User: The target is a bacterial ferredoxin: MKRICLVCQNVDCKNRGADELMKELQQRVKDQGIDDLEVRPYLCFGACQEGPNVVLYPEKSWYAGVKKGDLDDIMGHLAGGPNVTRLDTIDGSLKELIYQLLDTGVF
The starting antibody Fv is: VH: QVQLQESGPGLVKPSQTLSLTCSFSGFPHPFLFTAAGWIRQPSGKGLEWLAHIDLEDKKEYNPSLKSRLTISKDTSKNQVSLKITSVTAADTAVYFCAHLNLINLDKYYWGQGTLVTVSS VL: DIQMTQSTSSLSASVGDRVTITCRASQSISGHLNWYQQKPGKAVKLLIYYGDWLASGVPSRFSGSGSGTDYTLTISSLQQEDFATYFCQQFNIRSSTFGQGTKLEIK

Here is the predicted structure of the unmutated complex.
Amino acid sequence: MKRICLVCQNVDCKNRGADELMKELQQRVKDQGIDDLEVRPYLCFGACQEGPNVVLYPEKSWYAGVKKGDLDDIMGHLAGGPNVTRLDTIDGSLKELIYQLLDTGVF
Amino acid sequence: QVQLQESGPGLVKPSQTLSLTCSFSGFPHPFLFTAAGWIRQPSGKGLEWLAHIDLEDKKEYNPSLKSRLTISKDTSKNQVSLKITSVTAADTAVYFCAHLNLINLDKYYWGQGTLVTVSS
Amino acid sequence: DIQMTQSTSSLSASVGDRVTITCRASQSISGHLNWYQQKPGKAVKLLIYYGDWLASGVPSRFSGSGSGTDYTLTISSLQQEDFATYFCQQFNIRSSTFGQGTKLEIK
């Protein structure tokens, strides 16, 4: 199964630098040869005020308030390293709902 | 397999109300984190967005047509409906329903369209 | 309201040609732009989403580029099946506007 990395691109997230963040993440994934991961934009998970959001699936890791300086740690996780727990601040019931939708295979 | 099916009257007389329904199948949760709505295309012309409705029942309308449009959803029947009041020949078009996934943006599904002709 | 302009309504080309189709927004849309292909009597087909992401199942000869107000669809080597009308669309969850379309015809 292909891994996906979802980066929020709504207005609130973009005002906090999400478009530059997504492009940098895409470039790092390419440069490090992570061929089983696709970085994608998304518009709404209901956590726009907590942005920029970066969500990893099927890993089911949700990083909120992500800044460019966090990308080294996130890349470490993508390469098999530890979860970046300081960024894991989103409410558990929202995460569960989004993961259930992604688990359906049609999202 | 996901599918969208438009249902409409085919022929409507001027001044009447046009009612359209779109049925969704193959979606486990057709209204969560999605936007669903309607686009039309008069013969030989471009595409015109009409309305969208989202999971929070938030409705957005084409401003030039807003006074004549009503969009609604029925989650128990997996349907989105559109009404256009006081129709004229200018409302003759193929009407498409569409379903945009706000999580996975390449999942923007369109129906095959239903032709509505406004004629005496 | 955001207006989308495709300044070329019709374009003639031959199989094998490189073709570019342009779309301009009346104000910045920050990459919220899709490209569609439509053949007569058929539903539209999504080609490019969010400015430059290639949709699933779309041939790699199609690409999108641009930012801010100016966006381009490129077909690198035109095939017989590519003769169709192409629409750009700005989209956010609050509104949507389509360009007028560019019809690509056999020279």
């Amino acid at each position: 199964m292909k891994r996906i990395c979802l980066v929020c691109q709504n207005v609130d997230c973009k005002n906090r630098g999400a478009d530059e963040l997504m492009k940098e993440l895409q470039q790092r994934v390419k440069d490090q040869g992570i061929d089983d991961l696709e970085v994608r934009p998304y518009l709404c998970f209901g956590a726009c005020q907590e942005g920029p959001n970066v969500v990893l699936y099927p890993e089911k890791s949700w990083y909120a308030g992500v800044k460019k300086g966090d990308l080294d740690d996130i890349m470490g996780h993508l390469a098999g390293g530890p979860n970046v727990t300081r960024l894991d601040t989103i409410d558990g019931s929202l995460k569960e709902l989004i993961y259930q939708l992604l688990d359906t295979g049609v999202f | 397999q996901v599918q969208l099916q438009e249902s409409g009257p085919g022929l409507v007389k001027p001044s009447q109300t046009l009612s359209l329904t779109c049925s969704f199948s193959g979606f486990p949760h057709p209204f969560l984190f999605t936007a669903a709505g309607w686009i039309r295309q008069p013969s030989g012309k471009g595409l015109e967005w009409l309305a969208h409705i989202d999971l929070e029942d938030k409705k957005e309308y084409n401003p030039s047509l807003k006074s004549r449009l009503t969009i609604s959803k029925d989650t128990s029947k997996n349907q989105v409906s559109l009404k256009i009041t006081s129709v004229t020949a200018a409302d003759t078009a193929v009407y498409f329903c569409a379903h945009l996934n706000l999580i996975n943006l390449d999942k923007y599904y369109w129906g095959q369209g239903t032709l509505v002709t406004v004629s005496s | 309201d955001i207006q989308m302009t495709q300044s070329t309504s019709s374009l003639s080309a031959s199989v094998g040609d490189r073709v570019t189709i342009t779309c301009r927004a009346s104000q910045s849309i920050s990459g919220h732009l899709n490209w569609y292909q439509q053949k007569p009597g058929k539903a539209v087909k999504l080609l490019i989403y969010y400015g430059d992401w290639l949709a699933s199942g779309v041939p790699s000869r199609f690409s999108g580029s641009g930012s801010g107000t100016d966006y381009t669809l490129t077909i690198s080597s035109l095939q017989q099946e590519d003769f169709a009308t192409y629409f750009c669309q700005q989209f956010n969850i609050r509104s949507s506007t389509f360009g007028q379309g560019t019809k690509l015809e056999i020279k």
Where do they meet?

Advisor: Every structure and binding outcome here comes from prediction, with nothing measured. Residues are numbered sequentially along each chain.

Heavy-chain CDR-H1 covers a hydrophobic patch made of target F45 and the helical L97, I98 and L101. CDR-H3 follows target P41 through F45 and reaches F107. The light chain faces a more polar area around target Q9, K14 and Q26, and also touches P41 and L43.

User: What does heavy-chain N to D at position 101 do?

Advisor: It is predicted to diminish binding sharply. Heavy-chain N101 rests against target F107, whereas the aspartate variant cannot be placed reliably. The two side chains are similar in shape, so a charge beside that ring may be the problem. The start remains the working design.

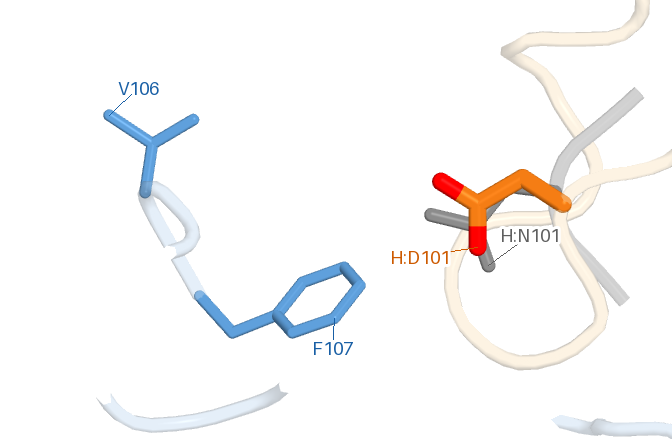
Heavy-chain N to D at position 101 near target V106 and F107, with the old side chain gray, the new one orange and target residues blue. Only one of the repeated predictions is pictured each time, with dashes for its possible hydrogen bonds; a bond that most other predictions lack is treated as absent in the text.

User: And heavy-chain L to F at position 102?

Advisor: Predicted binding holds steady, so leucine stays. Both residues touch target L43 and form a backbone-to-backbone hydrogen bond with it, though phenylalanine loses the contact with C44. That bond needs no particular side chain, which may explain the tolerance.

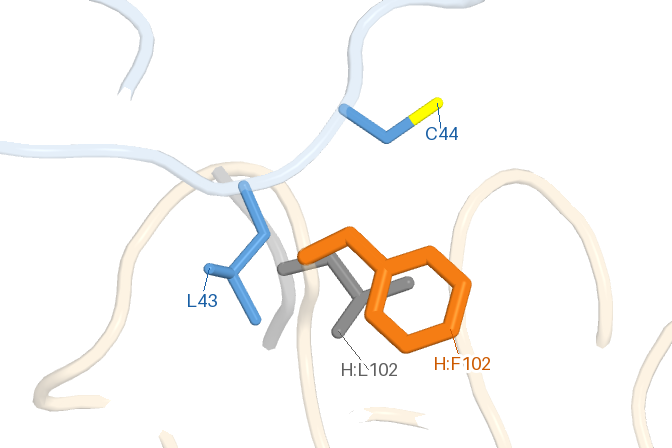
Heavy-chain L to F at position 102, with target L43 and C44.

User: What about heavy-chain N to R at position 101?

Advisor: The calculation strongly disfavors it, and it is dropped. Where asparagine met target F107, there is now no dependable arrangement to inspect. Arginine's length or charge probably suits this nonpolar spot poorly.

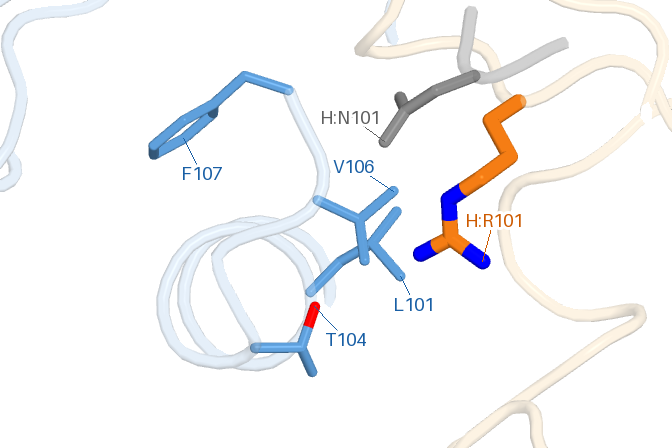
Heavy-chain N to R at position 101, with target L101, T104, V106 and F107.

User: How does light-chain F to S at position 91 fare?

Advisor: It is predicted to diminish binding, so phenylalanine stays. The ring lies against target L43, while the serine variant's placement is uncertain. A small polar group presumably cannot replace that hydrophobic cover.

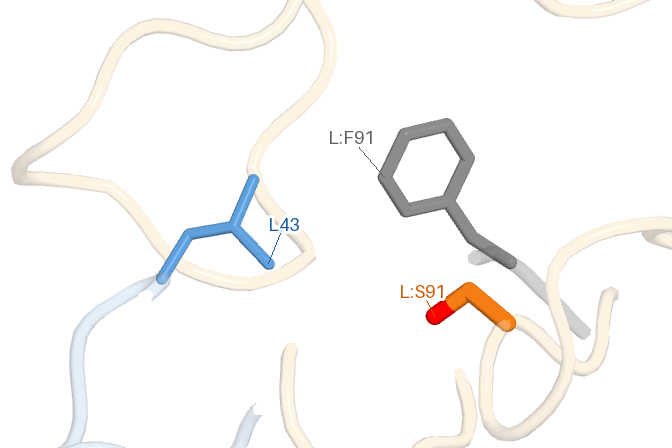
Light-chain F to S at position 91, beside target L43.

User: Suppose heavy-chain P to R at position 28 comes with heavy-chain L to I at position 32?

Advisor: The calculation is indifferent, and neither is kept. Position 28 still touches target T104 but trades V106 for F107, and isoleucine only grazes target L101 and F107, where leucine sat against L101. Heavy-chain F27 gains contact with target F107 as heavy-chain N104 loses it, suggesting an even exchange.

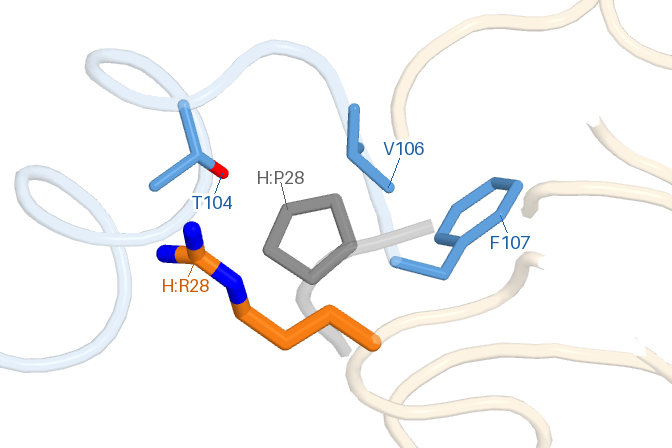
Heavy-chain P to R at position 28, with target T104, V106 and F107.

User: What of light-chain W to F at position 53?

Advisor: This substitution is predicted to boost binding and enters the working design. Both rings touch target P41, but phenylalanine meets M22 instead of Q26. Methionine is a plausible partner for a nonpolar ring, though that shift may not be the whole explanation.

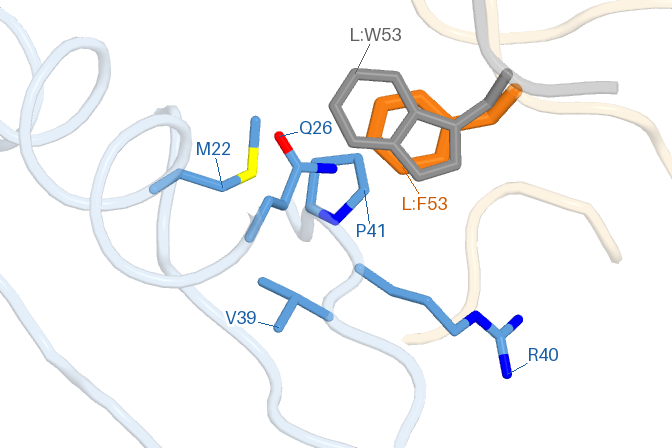
Light-chain W to F at position 53, with target M22, Q26 and P41.

User: And heavy-chain G to F at position 26 plus heavy-chain N to W at position 101?

Advisor: The pair is heavily disfavored by the calculation and set aside. Beforehand, the glycine brushes target V106 and the asparagine contacts F107; afterward, no trustworthy complex emerges. Crowding is plausible, but neither substitution can be blamed alone.

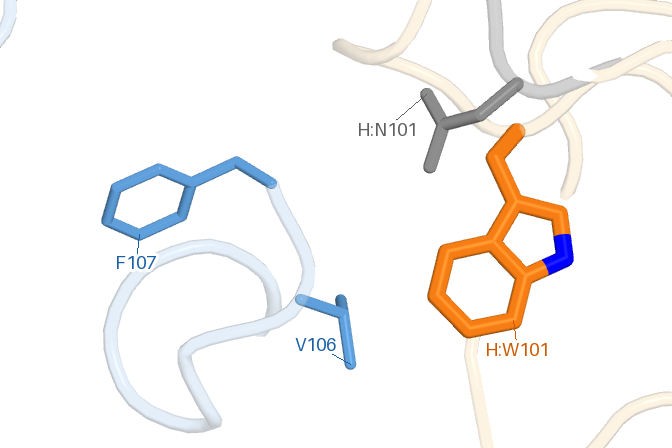
Heavy-chain N to W at position 101, with target V106 and F107.

User: What happens with light-chain F to Q at position 53?

Advisor: Binding is predicted to diminish greatly, so phenylalanine remains. Its ring contacts target M22 and P41, while the glutamine variant has no reliable placement. A polar amide seems a poor match for those nonpolar neighbors.

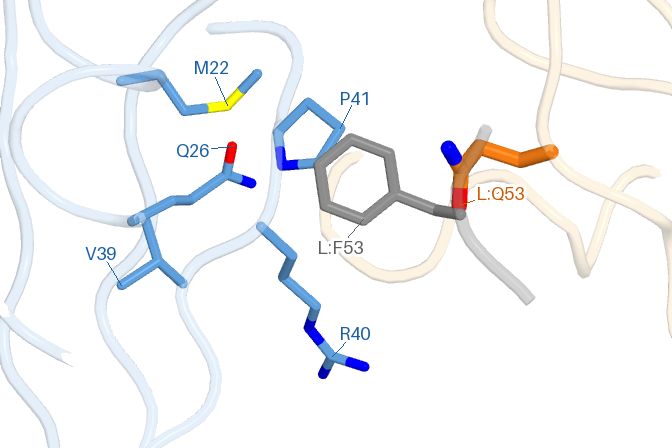
Light-chain F to Q at position 53, with target M22, Q26 and P41.

User: How about heavy-chain L to F at position 55 with light-chain S to R at position 30?

Advisor: The calculation favors this variant, and both substitutions carry forward. Heavy-chain position 55 shifts from target F45 to C44. Light-chain R30 keeps serine's backbone hydrogen bond to target K14 and adds a salt bridge with D19.

Elsewhere, heavy-chain H29 replaces heavy-chain F33 against target F107, heavy-chain N104 reaches target R40, and light-chain H32 settles against target K14. Heavy-chain P28 leaves target T104 and V106. The new charge pair could contribute, but the substitutions' effects cannot be separated.

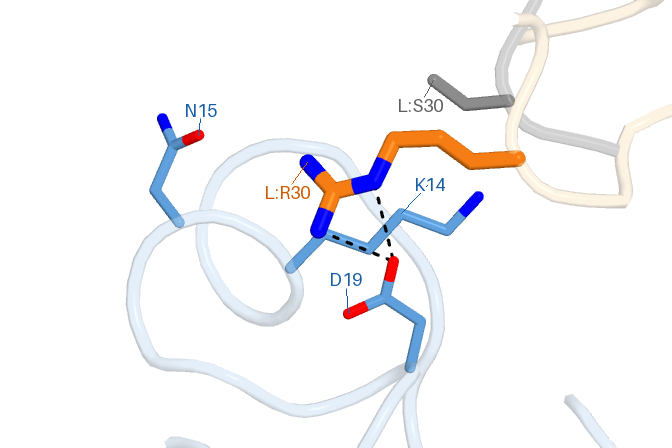
Light-chain S to R at position 30, with target K14, N15 and D19.

User: What follows from heavy-chain F to V at position 33 and light-chain Y to T at position 50?

Advisor: Computed binding is essentially unchanged, and neither is adopted. Valine retains target F45, I98 and L101 but misses L97. Threonine keeps only target P41, giving up M22 and hydrogen bonds to Q9 and K14. Heavy-chain F55 and L102 also lose target C44. A new hydrogen bond from the backbone of heavy-chain I103 to target R40 may compensate, but the contacts do not fully explain the tie.

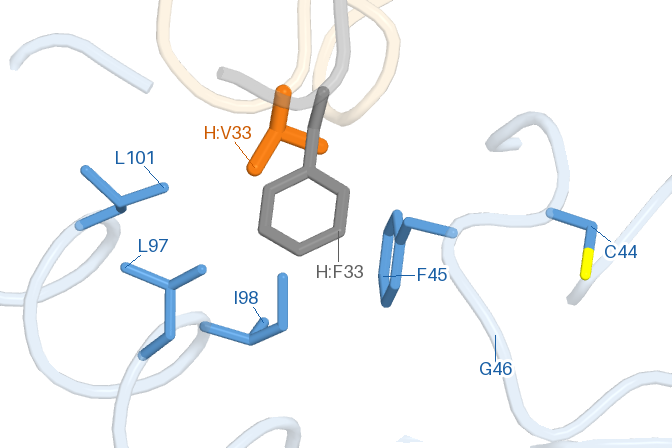
Heavy-chain F to V at position 33, with target F45, L97, I98 and L101.

User: And heavy-chain A to L at position 35 alongside light-chain F to M at position 53?

Advisor: They are neither favored nor disfavored, so the working design stands. Neither residue at heavy-chain 35 touches the target consistently. Methionine only skims target Q26, V39 and P41, where phenylalanine leaned on P41, while heavy-chain P28 regains target V106.

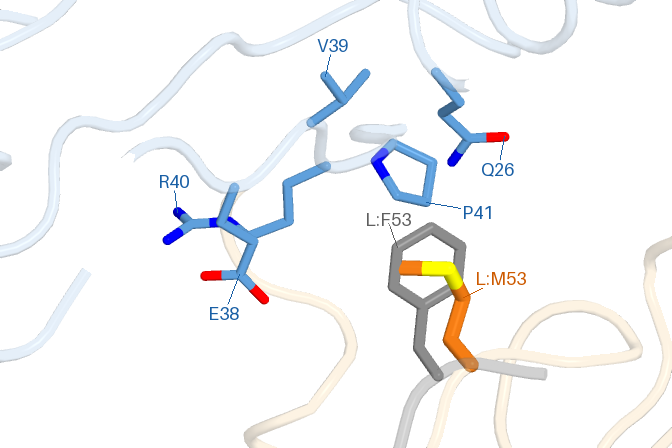
Light-chain F to M at position 53, with target Q26, V39 and P41.

User: What does light-chain H to D at position 32 do?

Advisor: It is predicted to boost binding and joins the working design. Histidine touches and hydrogen-bonds to target K14, whereas aspartate forms a salt bridge with it. A compact side chain offering oxygen probably suits the lysine's amino group better than the ring does.

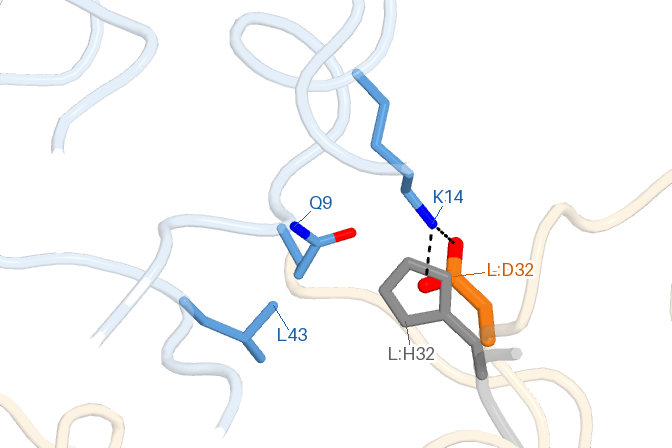
Light-chain H to D at position 32, with target Q9, K14 and L43.

User: And light-chain D to N at position 52?

Advisor: Expected binding stays about level, and aspartate is retained. Its salt bridge with target K23 disappears, and asparagine finds no lasting partner. That bridge may contribute little, as is common when water competes for the charges.

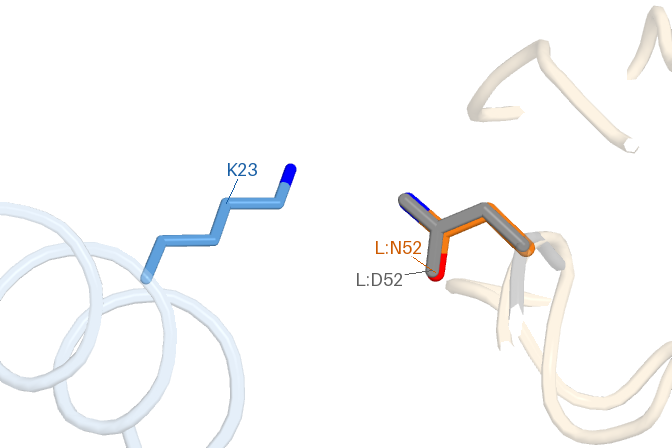
Light-chain D to N at position 52, near target K23.

User: How does heavy-chain F to W at position 33 compare?

Advisor: The calculation shows no preference, so phenylalanine stays. Tryptophan covers the same target F45, L97, I98 and L101 and adds a hydrogen bond to the C44 backbone. Heavy-chain N101 gains one to the backbone of target V106. These bonds may merely repay the cost of displacing water.

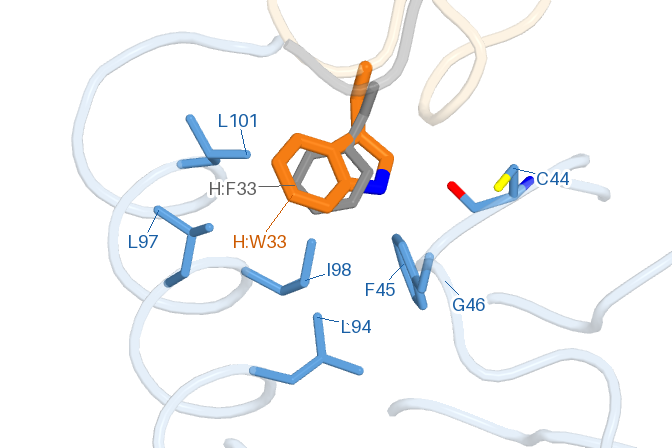
Heavy-chain F to W at position 33, with target C44, F45, L97, I98 and L101.

User: What about light-chain D to N at position 32?

Advisor: No real change in binding is predicted, and aspartate remains. The salt bridge with target K14 becomes a hydrogen bond. This suggests that a well-placed oxygen matters more here than a full negative charge.

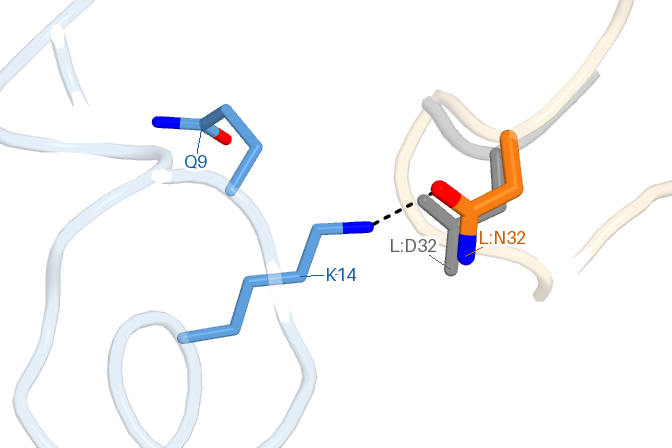
Light-chain D to N at position 32, with target Q9 and K14.

User: And light-chain F to W at position 53, in the current working design?

Advisor: The two come out about even in the calculation, so phenylalanine is kept. Tryptophan holds target R40 and P41 and exchanges M22 for E38 and V39. Heavy-chain L102 gains a backbone-to-backbone hydrogen bond with target C44, heavy-chain N104 hydrogen-bonds to target R40, and light-chain Y49 loses target P41. Phenylalanine's earlier advantage apparently depends on the surrounding residues.

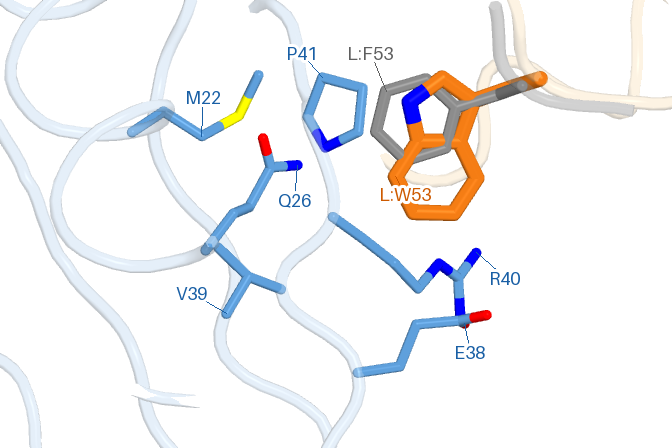
Light-chain F to W at position 53, with target M22, E38, V39, R40 and P41.

User: What comes of heavy-chain F to Y at position 55 with heavy-chain N to D at position 101?

Advisor: Together they are predicted to diminish binding, and both are dropped. Either ring touches target C44, but aspartate loses asparagine's contact with F107. Heavy-chain H29 and I103 also leave target F107, although the isoleucine gains target L101. Aspartate is the likelier cause, given its earlier result alone; tyrosine's own effect is unknown.

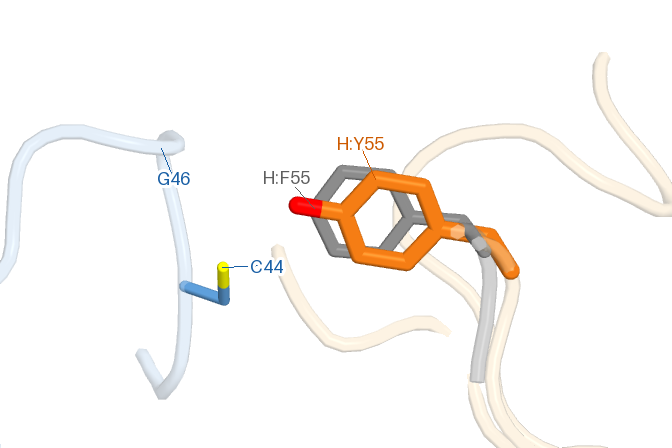
Heavy-chain F to Y at position 55, with target C44 and G46.

User: And light-chain F to M at position 53 by itself?

Advisor: Modelled binding is much the same, leaving the working design as it is. Methionine keeps target P41 but lacks phenylalanine's contacts with M22 and R40. A hydrophobic side chain beside P41 may be enough in this setting.

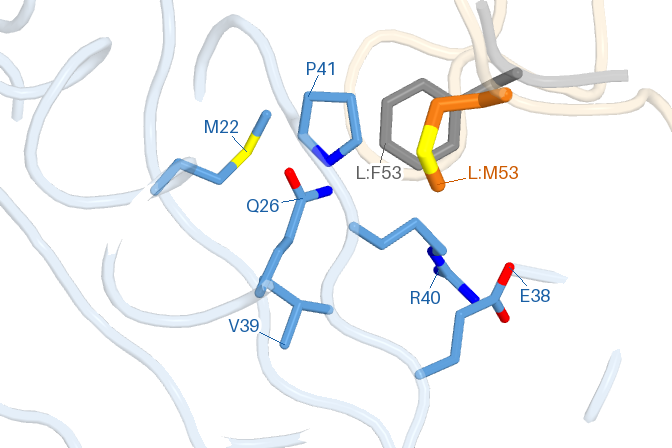
Light-chain F to M at position 53, with target M22, R40 and P41.

User: Which design is best overall?

Advisor: It is the one with heavy-chain F55 and light-chain R30, D32 and F53. The calculation strongly favors it over the start, and its interface is confidently predicted.

Its sequence is: VH: QVQLQESGPGLVKPSQTLSLTCSFSGFPHPFLFTAAGWIRQPSGKGLEWLAHIDFEDKKEYNPSLKSRLTISKDTSKNQVSLKITSVTAADTAVYFCAHLNLINLDKYYWGQGTLVTVSS VL: DIQMTQSTSSLSASVGDRVTITCRASQSIRGDLNWYQQKPGKAVKLLIYYGDFLASGVPSRFSGSGSGTDYTLTISSLQQEDFATYFCQQFNIRSSTFGQGTKLEIK

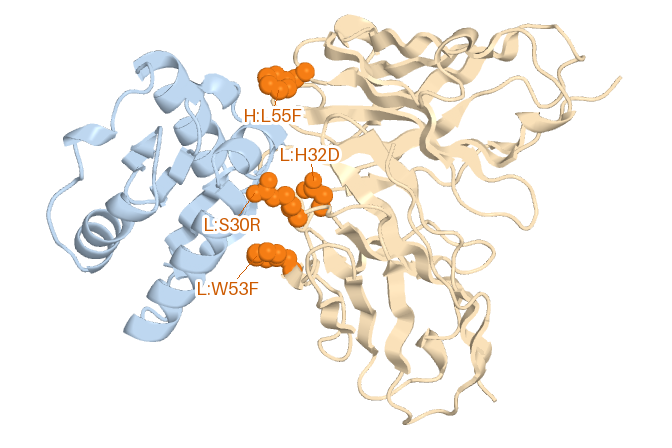
The whole final complex, with the target pale blue, the binder pale orange and side chains that differ from the start as orange spheres.

User: What does this target want from a binder?

Advisor: The predictions favor a hydrophobic center with polar partners at its edge. Heavy-chain F33 covers target F45 and the nearby helix, with tryptophan tolerated. Heavy-chain L102, I103 and L105 line target P41 through F45, with leucine or phenylalanine at 102 supplying the backbone bond to L43. Target L43 also favors light-chain F91 over serine, and target P41 suits phenylalanine, methionine or, depending on context, tryptophan at light-chain 53.

At the edge, the predictions favor aspartate or asparagine at light-chain 32 for target K14. Light-chain R30, facing target D19, is favored jointly with heavy-chain F55, while the salt bridge to target K23 appears dispensable.

They also favor keeping heavy-chain N101 beside target F107, avoiding charge and possibly bulk there, and avoiding polar replacements such as glutamine at light-chain 53 or serine at light-chain 91.